Mutations in an antibody Fv modelled against prefoldin subunit 2

The starting design is an antibody Fv whose three heavy-chain CDR loops rest against a helical surface of prefoldin subunit 2 from Fistulifera solaris.

Target sequence: MASSSSASSPPPEAVQKFRQLLQQSQSLLQKIAELEMDRNEHKLVEDSLQPLDPQRKAYRLVGEMLVERTVQEVLPSIRTNRTHLDATIETLRERLETMQKEAEQIRQQYNLQVQ

Starting design: VH: QVQLVQSGAEVKKPGSSVKVSCKASGGNFKYHPVGWVRQAPGQGLEWVGSVLPLLDTANYARKFQGRVTITADKSSNIAYMELTSLRFEDTAVYYCARQDVTKSSTSKSEYYYYIDVWGQGTTVTVSS VL: QSALTQPPSASGSPGQSVTISCTGTYNDIGRYNFVSWYQQHAGKVPKLMIFEVSKRPSGVPDRFSGSKSGNTASLTVSGLQAEDEADYYCSSNAGNSAHLVFGGGTKLTVL

Predicted complex (target, then binder):
């Protein structure tokens, strides 16, 4: 519930900052979702390969070419990529949380409404 | 086997710019940050900044903020570092460095980055 | 954010052990296991010797070991050999990030 306790409107810079934070938060949420999909695909492959014989054949994309490898050649690379994705997603989630807290502080300070 | 091959040595005048390239082969370029480290003659290693090709985002050490731009081209597997408004003190060997990551064994939410592969270095000399 | 402090030099005779220290803040060294060590021979590129305080990458001899206590990390080179003569740099993440900080380096001389 918005209420006005002041005769003056919020500073234009504060309104602009609040809207920027909301837009940036939405963009970041979309990026996180994309990365989570990529991460989950890597995890599925990782989980499928992990119990297999290390010498068993597995294929890997190199550019647009499918190259025949073994599980022991492919699994470390898949696991490494998934770990980088996990670390990146965590960094983005922390940034998102910071942005959302800053936006909420501005909203409360000036009684702004989400549009 | 991952390798980083850098562009050749440069001689530049004060106030100009230099752009060093770093081509990666033998690994997944997209997911690994590429850092840049410089070393002035007789001095230690100094962090310049890094780029993560996956996000196309870069972070710069405070000392270089405003003068450095670090980028990555995923289609060619080349990272670039451009340093502008060159000064005599920027004379150094500039290394690109591939960073790897592990999850900290002491914390579930903490990720540790280190350099596992170094480029051969690019000597940049700033002289009049 | 502070620079990591290393002694500027260290020395030992062949066969001895030498320990190089790297002191930082709680957030740089004490809190996390984010310490790496790099070796650089004169005129050469650096090489990763130790990561995550004490782990050795493949191809690094086991006479190189790492540890930490409090806010000080240590690199120990046992069974010192002539080829160990090099500069050694410690590194840490600046807090929990991909931004690295380096120590000033230690020149190890084999007598």
């Amino acid at each position: 519930m918005a209420s006005s306790s002041s005769a003056s409107s919020p500073p234009p810079e504060a309104v602009q900052k609040f809207r920027q934070l909301l837009q940036q938060s939405q963009s970041l949420l979309q990026k996180i979702a994309e990365l989570e999909m990529d991460r989950n695909e890597h995890k599925l492959v990782e989980d499928s390969l992990q119990p297999l014989d290390p010498q068993r054949k597995a294929y890997r994309l190199v550019g647009e070419m499918l190259v025949e490898r073994t599980v022991q050649e492919v699994l470390p690379s898949i696991r490494t990529n998934r770990t980088h994705l996990d670390a990146t997603i965590e960094t983005l989630r922390e940034r998102l949380e910071t942005m959302q807290k800053e936006a909420e502080q501005i909203r409360q300070q000036y009684n702004l409404q989400v549009q | 086997q991952v390798q980083l091959v850098q562009s050749g040595a440069e001689v530049k005048k004060p106030g100009s710019s230099v752009k060093v390239s770093c081509k990666a082969s033998g690994g997944n370029f997209k997911y690994h940050p590429v850092g840049w480290v410089r070393q002035a003659p007789g001095q230690g290693l100094e962090w310049v900044g890094s780029v993560l090709p996956l996000l196309d985002t870069a972070n710069y050490a405070r000392k270089f903020q405003g003068r450095v731009t670090i980028t990555a081209d995923k289609s060619s597997n080349i990272a670039y570092m451009e340093l502008t408004s060159l000064r005599f003190e920027d004379t150094a060997v500039y290394y690109c460095a591939r960073q790897d990551v592990t999850k900290s064994s002491t914390s579930k939410s903490e990720y540790y980055y280190y350099i596992d592969v170094w480029g051969q270095g690019t000597t940049v000399t700033v002289s009049s | 954010q502070s620079a990591l402090t290393q002694p500027p030099s260290a020395s030992g005779s062949p066969g001895q052990s030498v320990t190089i220290s790297c002191t930082g803040t709680y957030n740089d060294i004490g809190r996390y296991n984010f310490v790496s060590w790099y070796q650089q021979h004169a005129g050469k590129v650096p090489k990763l010797m130790i990561f995550e305080v004490s782990k050795r990458p493949s191809g690094v001899p086991d006479r190189f070991s790492g540890s930490k206590s409090g806010n000080t990390a240590s690199l120990t080179v046992s069974g010192l050999q002539a080829e160990d003569e090099a500069d050694y740099y410690c590194s840490s993440n600046a807090g929990n990030s991909a931004h690295l900080v380096f120590g000033g380096g230690t020149k190890l001389t084999v007598l």

HC and LC mark the antibody's heavy and light chains, each numbered sequentially. The structures and binding outcomes described here all come from computation, not experiment.

In CDR-H1, HC Tyr31 hydrogen-bonds to target Asp38, lies against His42, Asn81, His84 and Leu85, and makes a backbone hydrogen bond with His84. HC His32 and Asp100 also hydrogen-bond to target His84, and HC Asn28 to target Ser77. In CDR-H2, HC Leu52, Leu54 and Leu55 cover target Lys31, Leu35, Thr88 and Leu92. In CDR-H3, HC Val101 meets target Thr83 and His84, while HC Tyr111 spans target Asp86, Ala87 and Glu90. This Fv is the initial working design, and each new design is built from the working design and compared with it.

The first design carries HC Tyr31Phe, Pro33Ala and Tyr111Phe. The predicted outcome is a large loss of affinity, with no reliable placement on the target. Phenylalanine keeps each ring but lacks the hydroxyl, probably removing the bond from HC Tyr31 to target Asp38. Replacing the proline, which only grazes target His84, may also loosen CDR-H1.

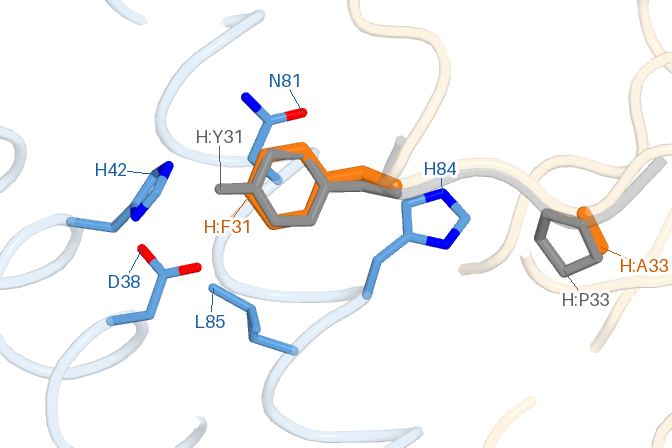
HC Tyr31Phe and Pro33Ala overlaid on the earlier pose near target Asp38 and His84, with old side chains gray, new ones orange and target residues blue. Here and below, any dashes link polar atoms that lie close in one sampled model; the text goes by what most predictions agree on, which may be fewer bonds.

HC Asn28Phe, Leu54His and Val101Asp together appear strongly detrimental to predicted binding. The model finds no dependable arrangement, so explanations are tentative. HC Phe28 cannot form the side-chain bond to target Ser77, HC His54 brings polarity to target Leu35, and HC Asp101 puts a charge where valine fits against target Thr83 and His84.

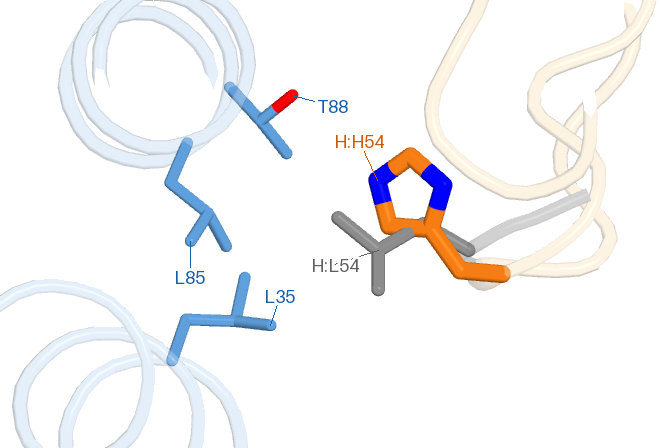
HC Leu54His overlaid on the earlier pose, with target Leu35, Leu85 and Thr88.

For the HC Ser109Lys and Tyr113Gln variant, predicted affinity falls. The lysine forms a salt bridge with target Glu90, which serine only brushes, but the glutamine loses the tyrosine's light contact with target His84 and Ala87. HC Tyr31 also trades packing against target His84 for packing against Asp38. An exposed salt bridge may be too weak to offset these changes.

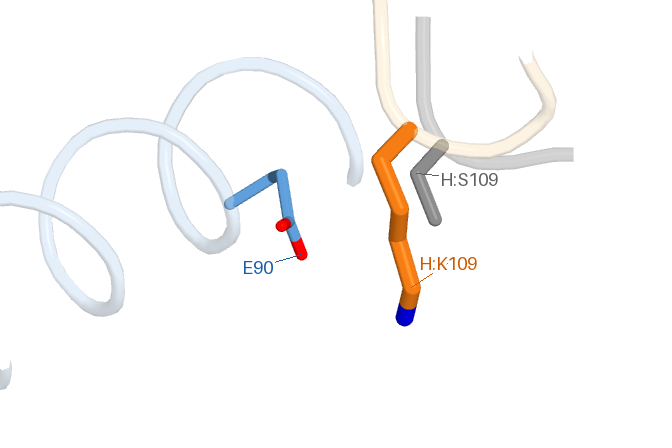
HC Ser109Lys beside target Glu90.

The next design combines HC Tyr31Leu, Lys103Phe and Tyr113Phe. The prediction is a large drop in affinity, and the docking is uncertain. HC Lys103 and Tyr113 have little or no contact to lose. The likelier cause is HC Leu31, which offers neither a hydroxyl for target Asp38 nor a ring for His42 and His84.

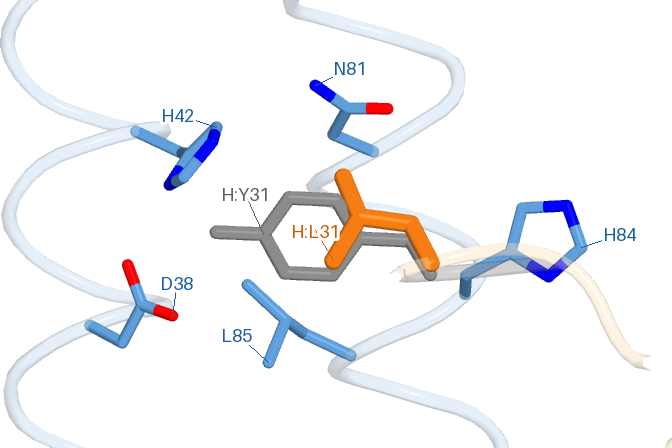
HC Tyr31Leu overlaid on the earlier pose, with target Asp38, His42 and His84.

HC Leu54Phe with Asp100Arg appears very harmful to modelled binding, and no trustworthy complex emerges. Phenylalanine may crowd the space beside target Leu35, while arginine replaces a short hydrogen-bond acceptor at target His84 with a long, positive donor.

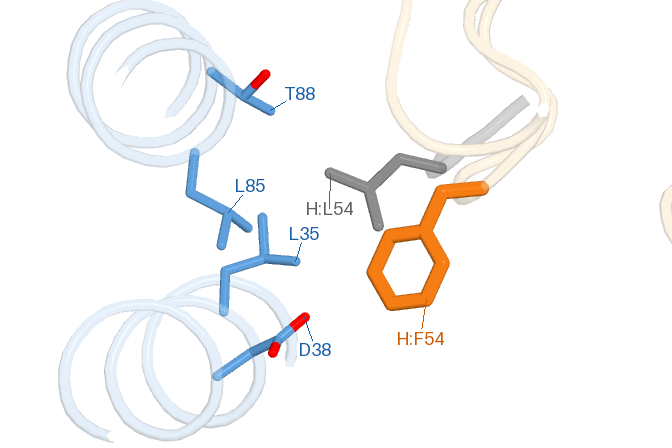
HC Leu54Phe overlaid on the earlier pose, with target Leu35, Asp38, Leu85 and Thr88.

With HC Leu55His, Asp100Leu and Tyr111Phe, expected affinity falls steeply, and the Fv cannot be placed with confidence. Histidine may suit the largely nonpolar contact with target Lys31, Thr88 and Leu92 less well than leucine. HC Leu100 cannot hydrogen-bond through its side chain to target His84, and HC Phe111 removes a hydroxyl near acidic target residues.

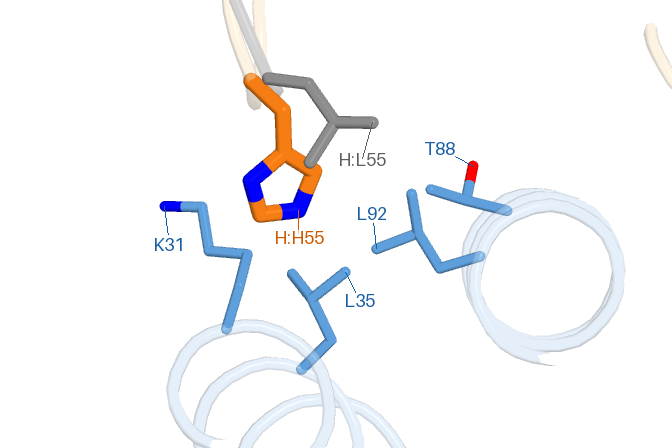
HC Leu55His overlaid on the earlier pose, with target Lys31, Thr88 and Leu92.

Another design pairs HC His32Phe with LC Asn33Asp. The predicted result is a gain of affinity, and it becomes the working design. HC Phe32 gives up the hydrogen bond to target His84 but lies against both His84 and Thr80, and HC Tyr31 adds packing against target Asp38. Broader ring contact plausibly explains the gain, although LC position 33, away from the target in both forms, could contribute indirectly.

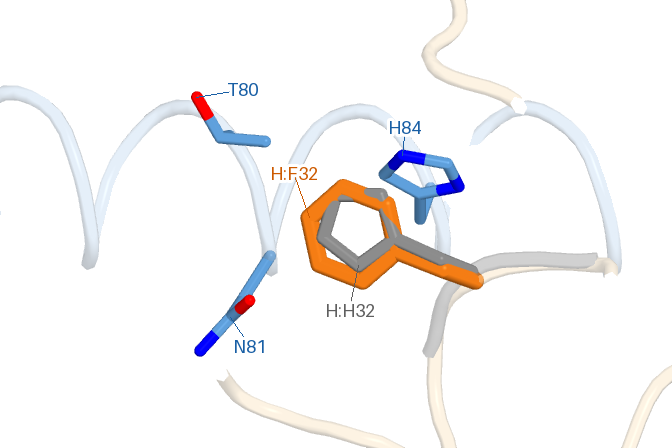
HC His32Phe with target Thr80, Asn81 and His84.

HC Tyr31Met and Tyr111Arg appear detrimental to computed binding. The arginine forms salt bridges with target Glu90 and Glu94 and hydrogen-bonds to Thr91, but leaves Asp86. The methionine keeps target His84 and Leu85 while losing Asp38, His42 and Asn81. HC Asn28 and Leu52 also lose contacts. The new charge pairs seemingly cannot replace what the tyrosines supply.

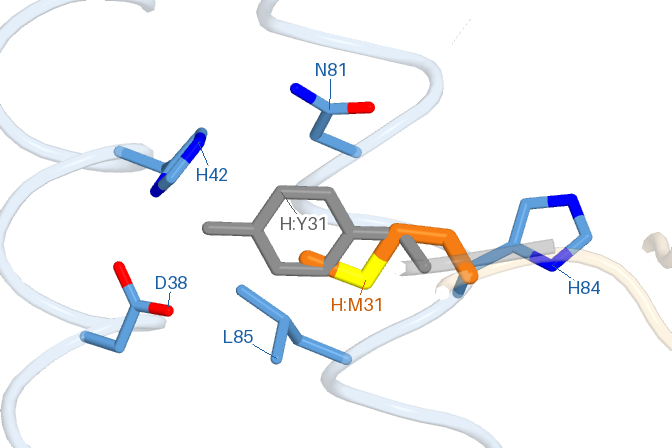
HC Tyr31Met with target Asp38, His42, Asn81, His84 and Leu85.

For HC Lys30Asn and Leu52Asn with LC Asn93Ser, predicted affinity rises, and all three are carried forward. HC Asn52 hydrogen-bonds to target Thr88, where leucine only rested. Nearby, HC Leu54 gains a backbone bond to target Lys31 and contact with Leu85 and Thr88. This closer seating of CDR-H2 may outweigh HC Asn28 losing its hold on target Ser77 and Asn81. Neither HC Asn30 nor LC Ser93 keeps a steady target contact, though the old lysine grazed target Asp38.

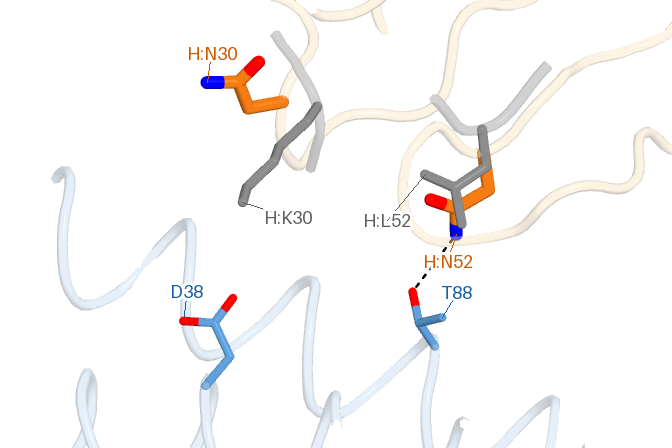
HC Leu52Asn and Lys30Asn with target Thr88 and Asp38.

A further design carries HC Phe29Ser and Thr102Ile. Essentially no change in affinity is predicted, and the working design stays. Neither position engages the target before or after, which probably explains the tolerance, although LC Asn96 loses its packing against target Glu94.

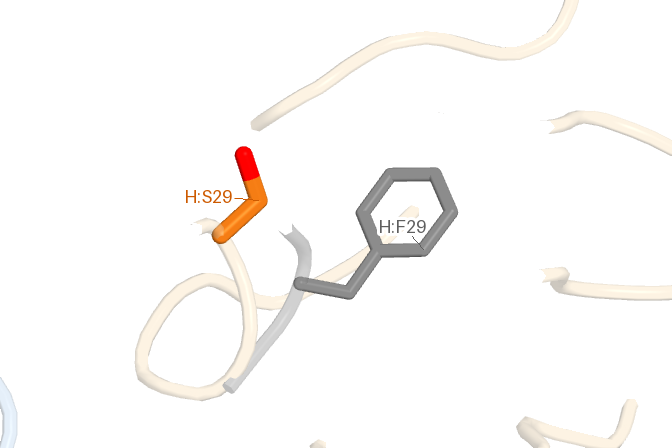
HC Phe29Ser, with no target residue close enough to draw.

HC Asn52His, Ser109Val and Tyr111Leu appear highly unfavorable for predicted binding. The histidine merely skims target Thr88, without the hydrogen bond, and the valine leaves target Glu90 to graze Glu94. The leucine keeps only target Ala87 from the tyrosine's footprint across Thr83, Asp86, Ala87 and Glu90. A new salt bridge from HC Lys103 to target Glu90 apparently does not compensate.

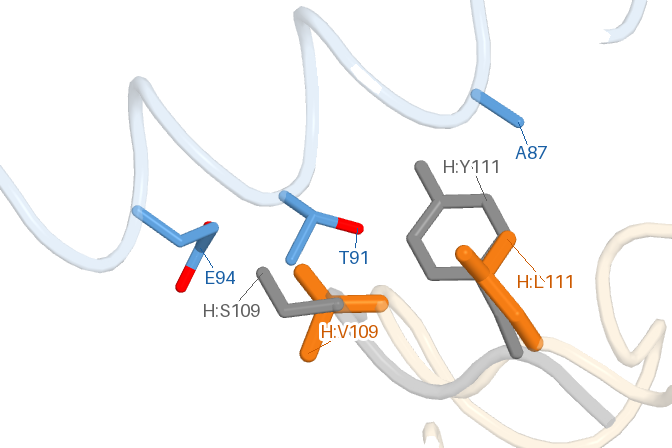
HC Tyr111Leu and Ser109Val with target Ala87, Thr91 and Glu94, the old binder overlaid on the new pose.

In the HC Phe32Leu, Val101Met and Tyr111Leu variant, modelled affinity falls sharply and the Fv shifts. HC Leu32 and Met101 keep target His84 but lose Thr80 and Thr83, respectively, and HC Leu111 moves to target Thr91. HC Asn52, HC Asp100 and LC Asn96 lose hydrogen bonds as well. Side-chain shape, beyond hydrophobicity, seems to hold the antibody in register.

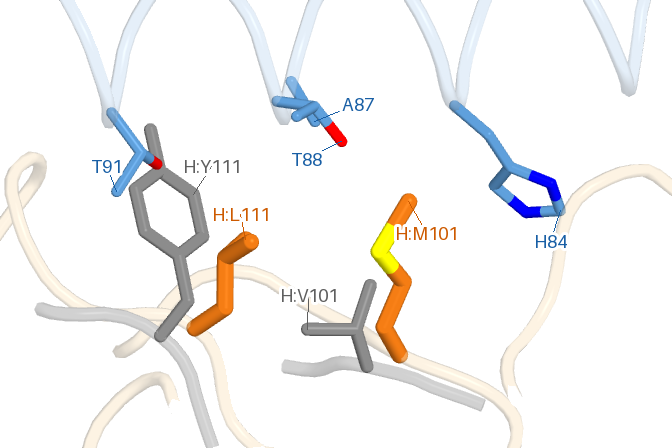
HC Tyr111Leu and Val101Met with target His84, Ala87 and Thr91, the old binder overlaid on the new pose.

The next design introduces HC Asn52Arg and Leu54Arg. The predicted outcome is a severe loss of affinity, with no credible binding orientation. These long, charged side chains probably fit poorly where asparagine bonds to target Thr88 and leucine covers Leu85 and Thr88, and target Lys31 may repel them.

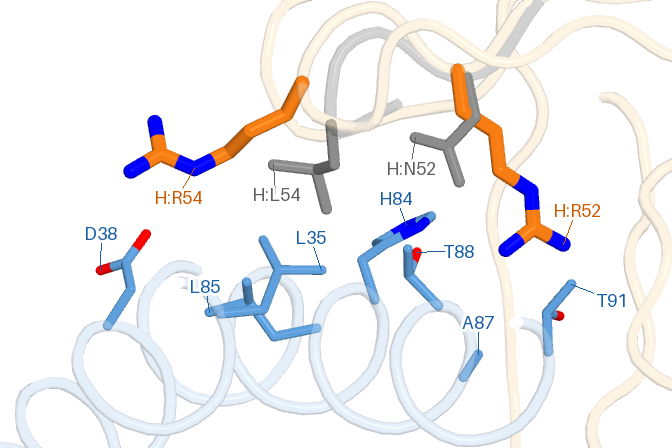
HC Leu54Arg and Asn52Arg overlaid on the earlier pose, with target Leu35, Leu85 and Thr88.

HC Asn52Ser with Asp100Leu appears to weaken predicted binding. The serine, perhaps too short, no longer reaches target Thr88, and the leucine exchanges a hydrogen bond to target His84 for glancing contact with Thr80 and His84. HC Leu54 and Val101 gain contacts around target His84, apparently not enough to replace the lost bonds.

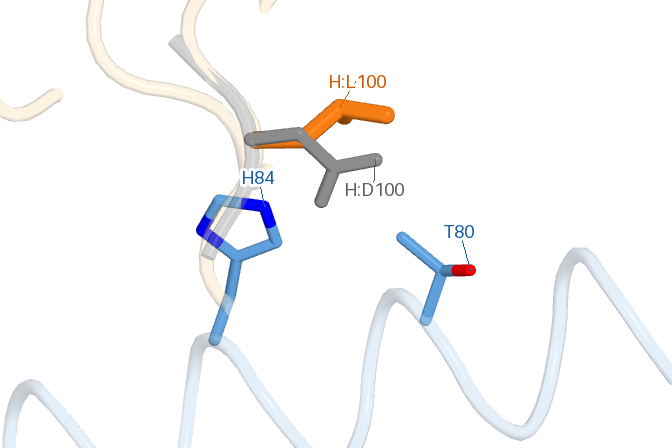
HC Asp100Leu with target Thr80 and His84.

For HC Phe32Gln, Asp100Ser and Tyr113Pro, computed affinity declines. The glutamine retains target His84 but not Thr80, the serine only brushes His84, and the proline makes no lasting contact. LC Asn96 also lets go of target Thr91 and Glu94, possibly because proline reshapes the neighboring CDR-H3.

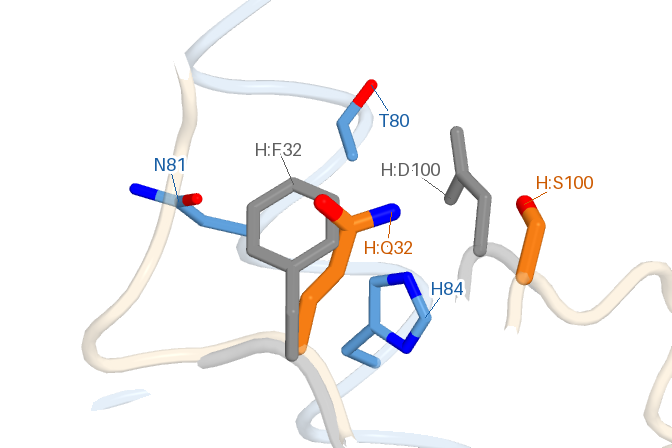
HC Phe32Gln and Asp100Ser with target Thr80, Asn81 and His84.

Another design carries HC Asn52Thr and Tyr113Val. A large loss of affinity is predicted. Threonine, like serine, misses target Thr88, and valine loses the faint contact with target His84 and Ala87. HC Val101 and Tyr111 both leave target Thr83, and LC Asn96 loses its backbone bond to target Thr91. HC Tyr113 may therefore help brace its neighbors.

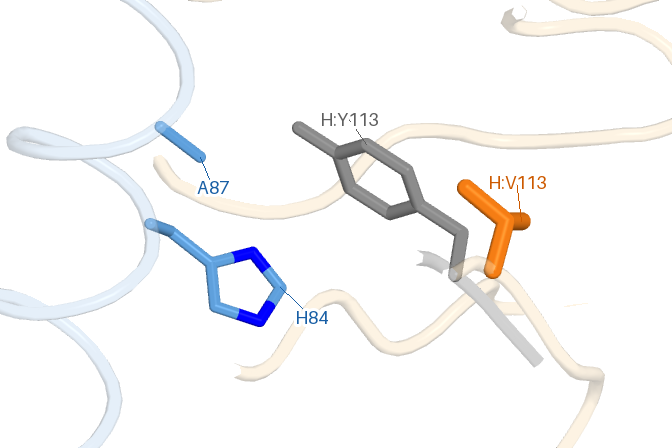
HC Tyr113Val with target His84 and Ala87.

The best design overall carries HC Lys30Asn, His32Phe and Leu52Asn with LC Asn33Asp and Asn93Ser. Its predicted binding is far better than that of the start, and its modelled interface is moderately confident.

Final design: VH: QVQLVQSGAEVKKPGSSVKVSCKASGGNFNYFPVGWVRQAPGQGLEWVGSVNPLLDTANYARKFQGRVTITADKSSNIAYMELTSLRFEDTAVYYCARQDVTKSSTSKSEYYYYIDVWGQGTTVTVSS VL: QSALTQPPSASGSPGQSVTISCTGTYNDIGRYDFVSWYQQHAGKVPKLMIFEVSKRPSGVPDRFSGSKSGNTASLTVSGLQAEDEADYYCSSSAGNSAHLVFGGGTKLTVL

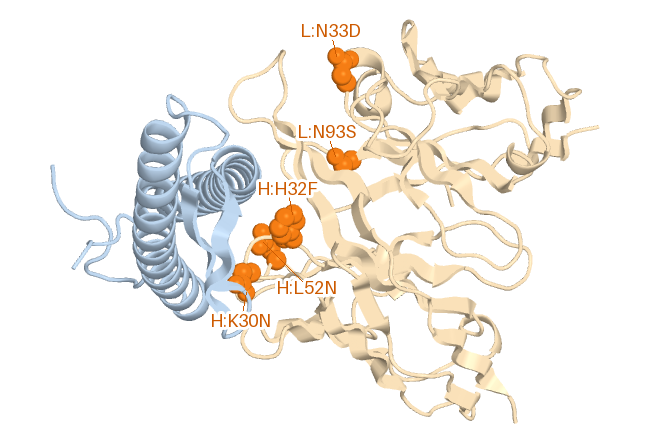
The final complex, with the target pale blue, the binder pale orange and side chains that differ from the start as orange spheres.

Because no mutation is tested alone, preferences at single positions are inferences. The predictions favor a binder that surrounds target His84, with tyrosine at HC 31 also bonding to target Asp38, phenylalanine at HC 32 reaching target Thr80, aspartate at HC 100 as a hydrogen-bond partner and compact valine at HC 101. Around target Thr88, they favor asparagine at HC 52 for a hydrogen bond, and leucines at HC 54 and 55 to cover target Leu85, Thr88 and Leu92. Farther along the helix, they favor tyrosine at HC 111 lying across target Thr83 to Glu90, probably supported by HC Tyr113, with LC Asn96 bonding to target Thr91 and Glu94.

The predictions disfavor replacing these tyrosines, putting bulky or charged side chains into the CDR-H2 contact, and giving up the hydrogen bonds from HC Asn52 and Asp100. None of the designs that add salt bridges to target Glu90 or Glu94 improves predicted binding, so close fit and well-placed hydrogen bonds appear to matter more here than added charge.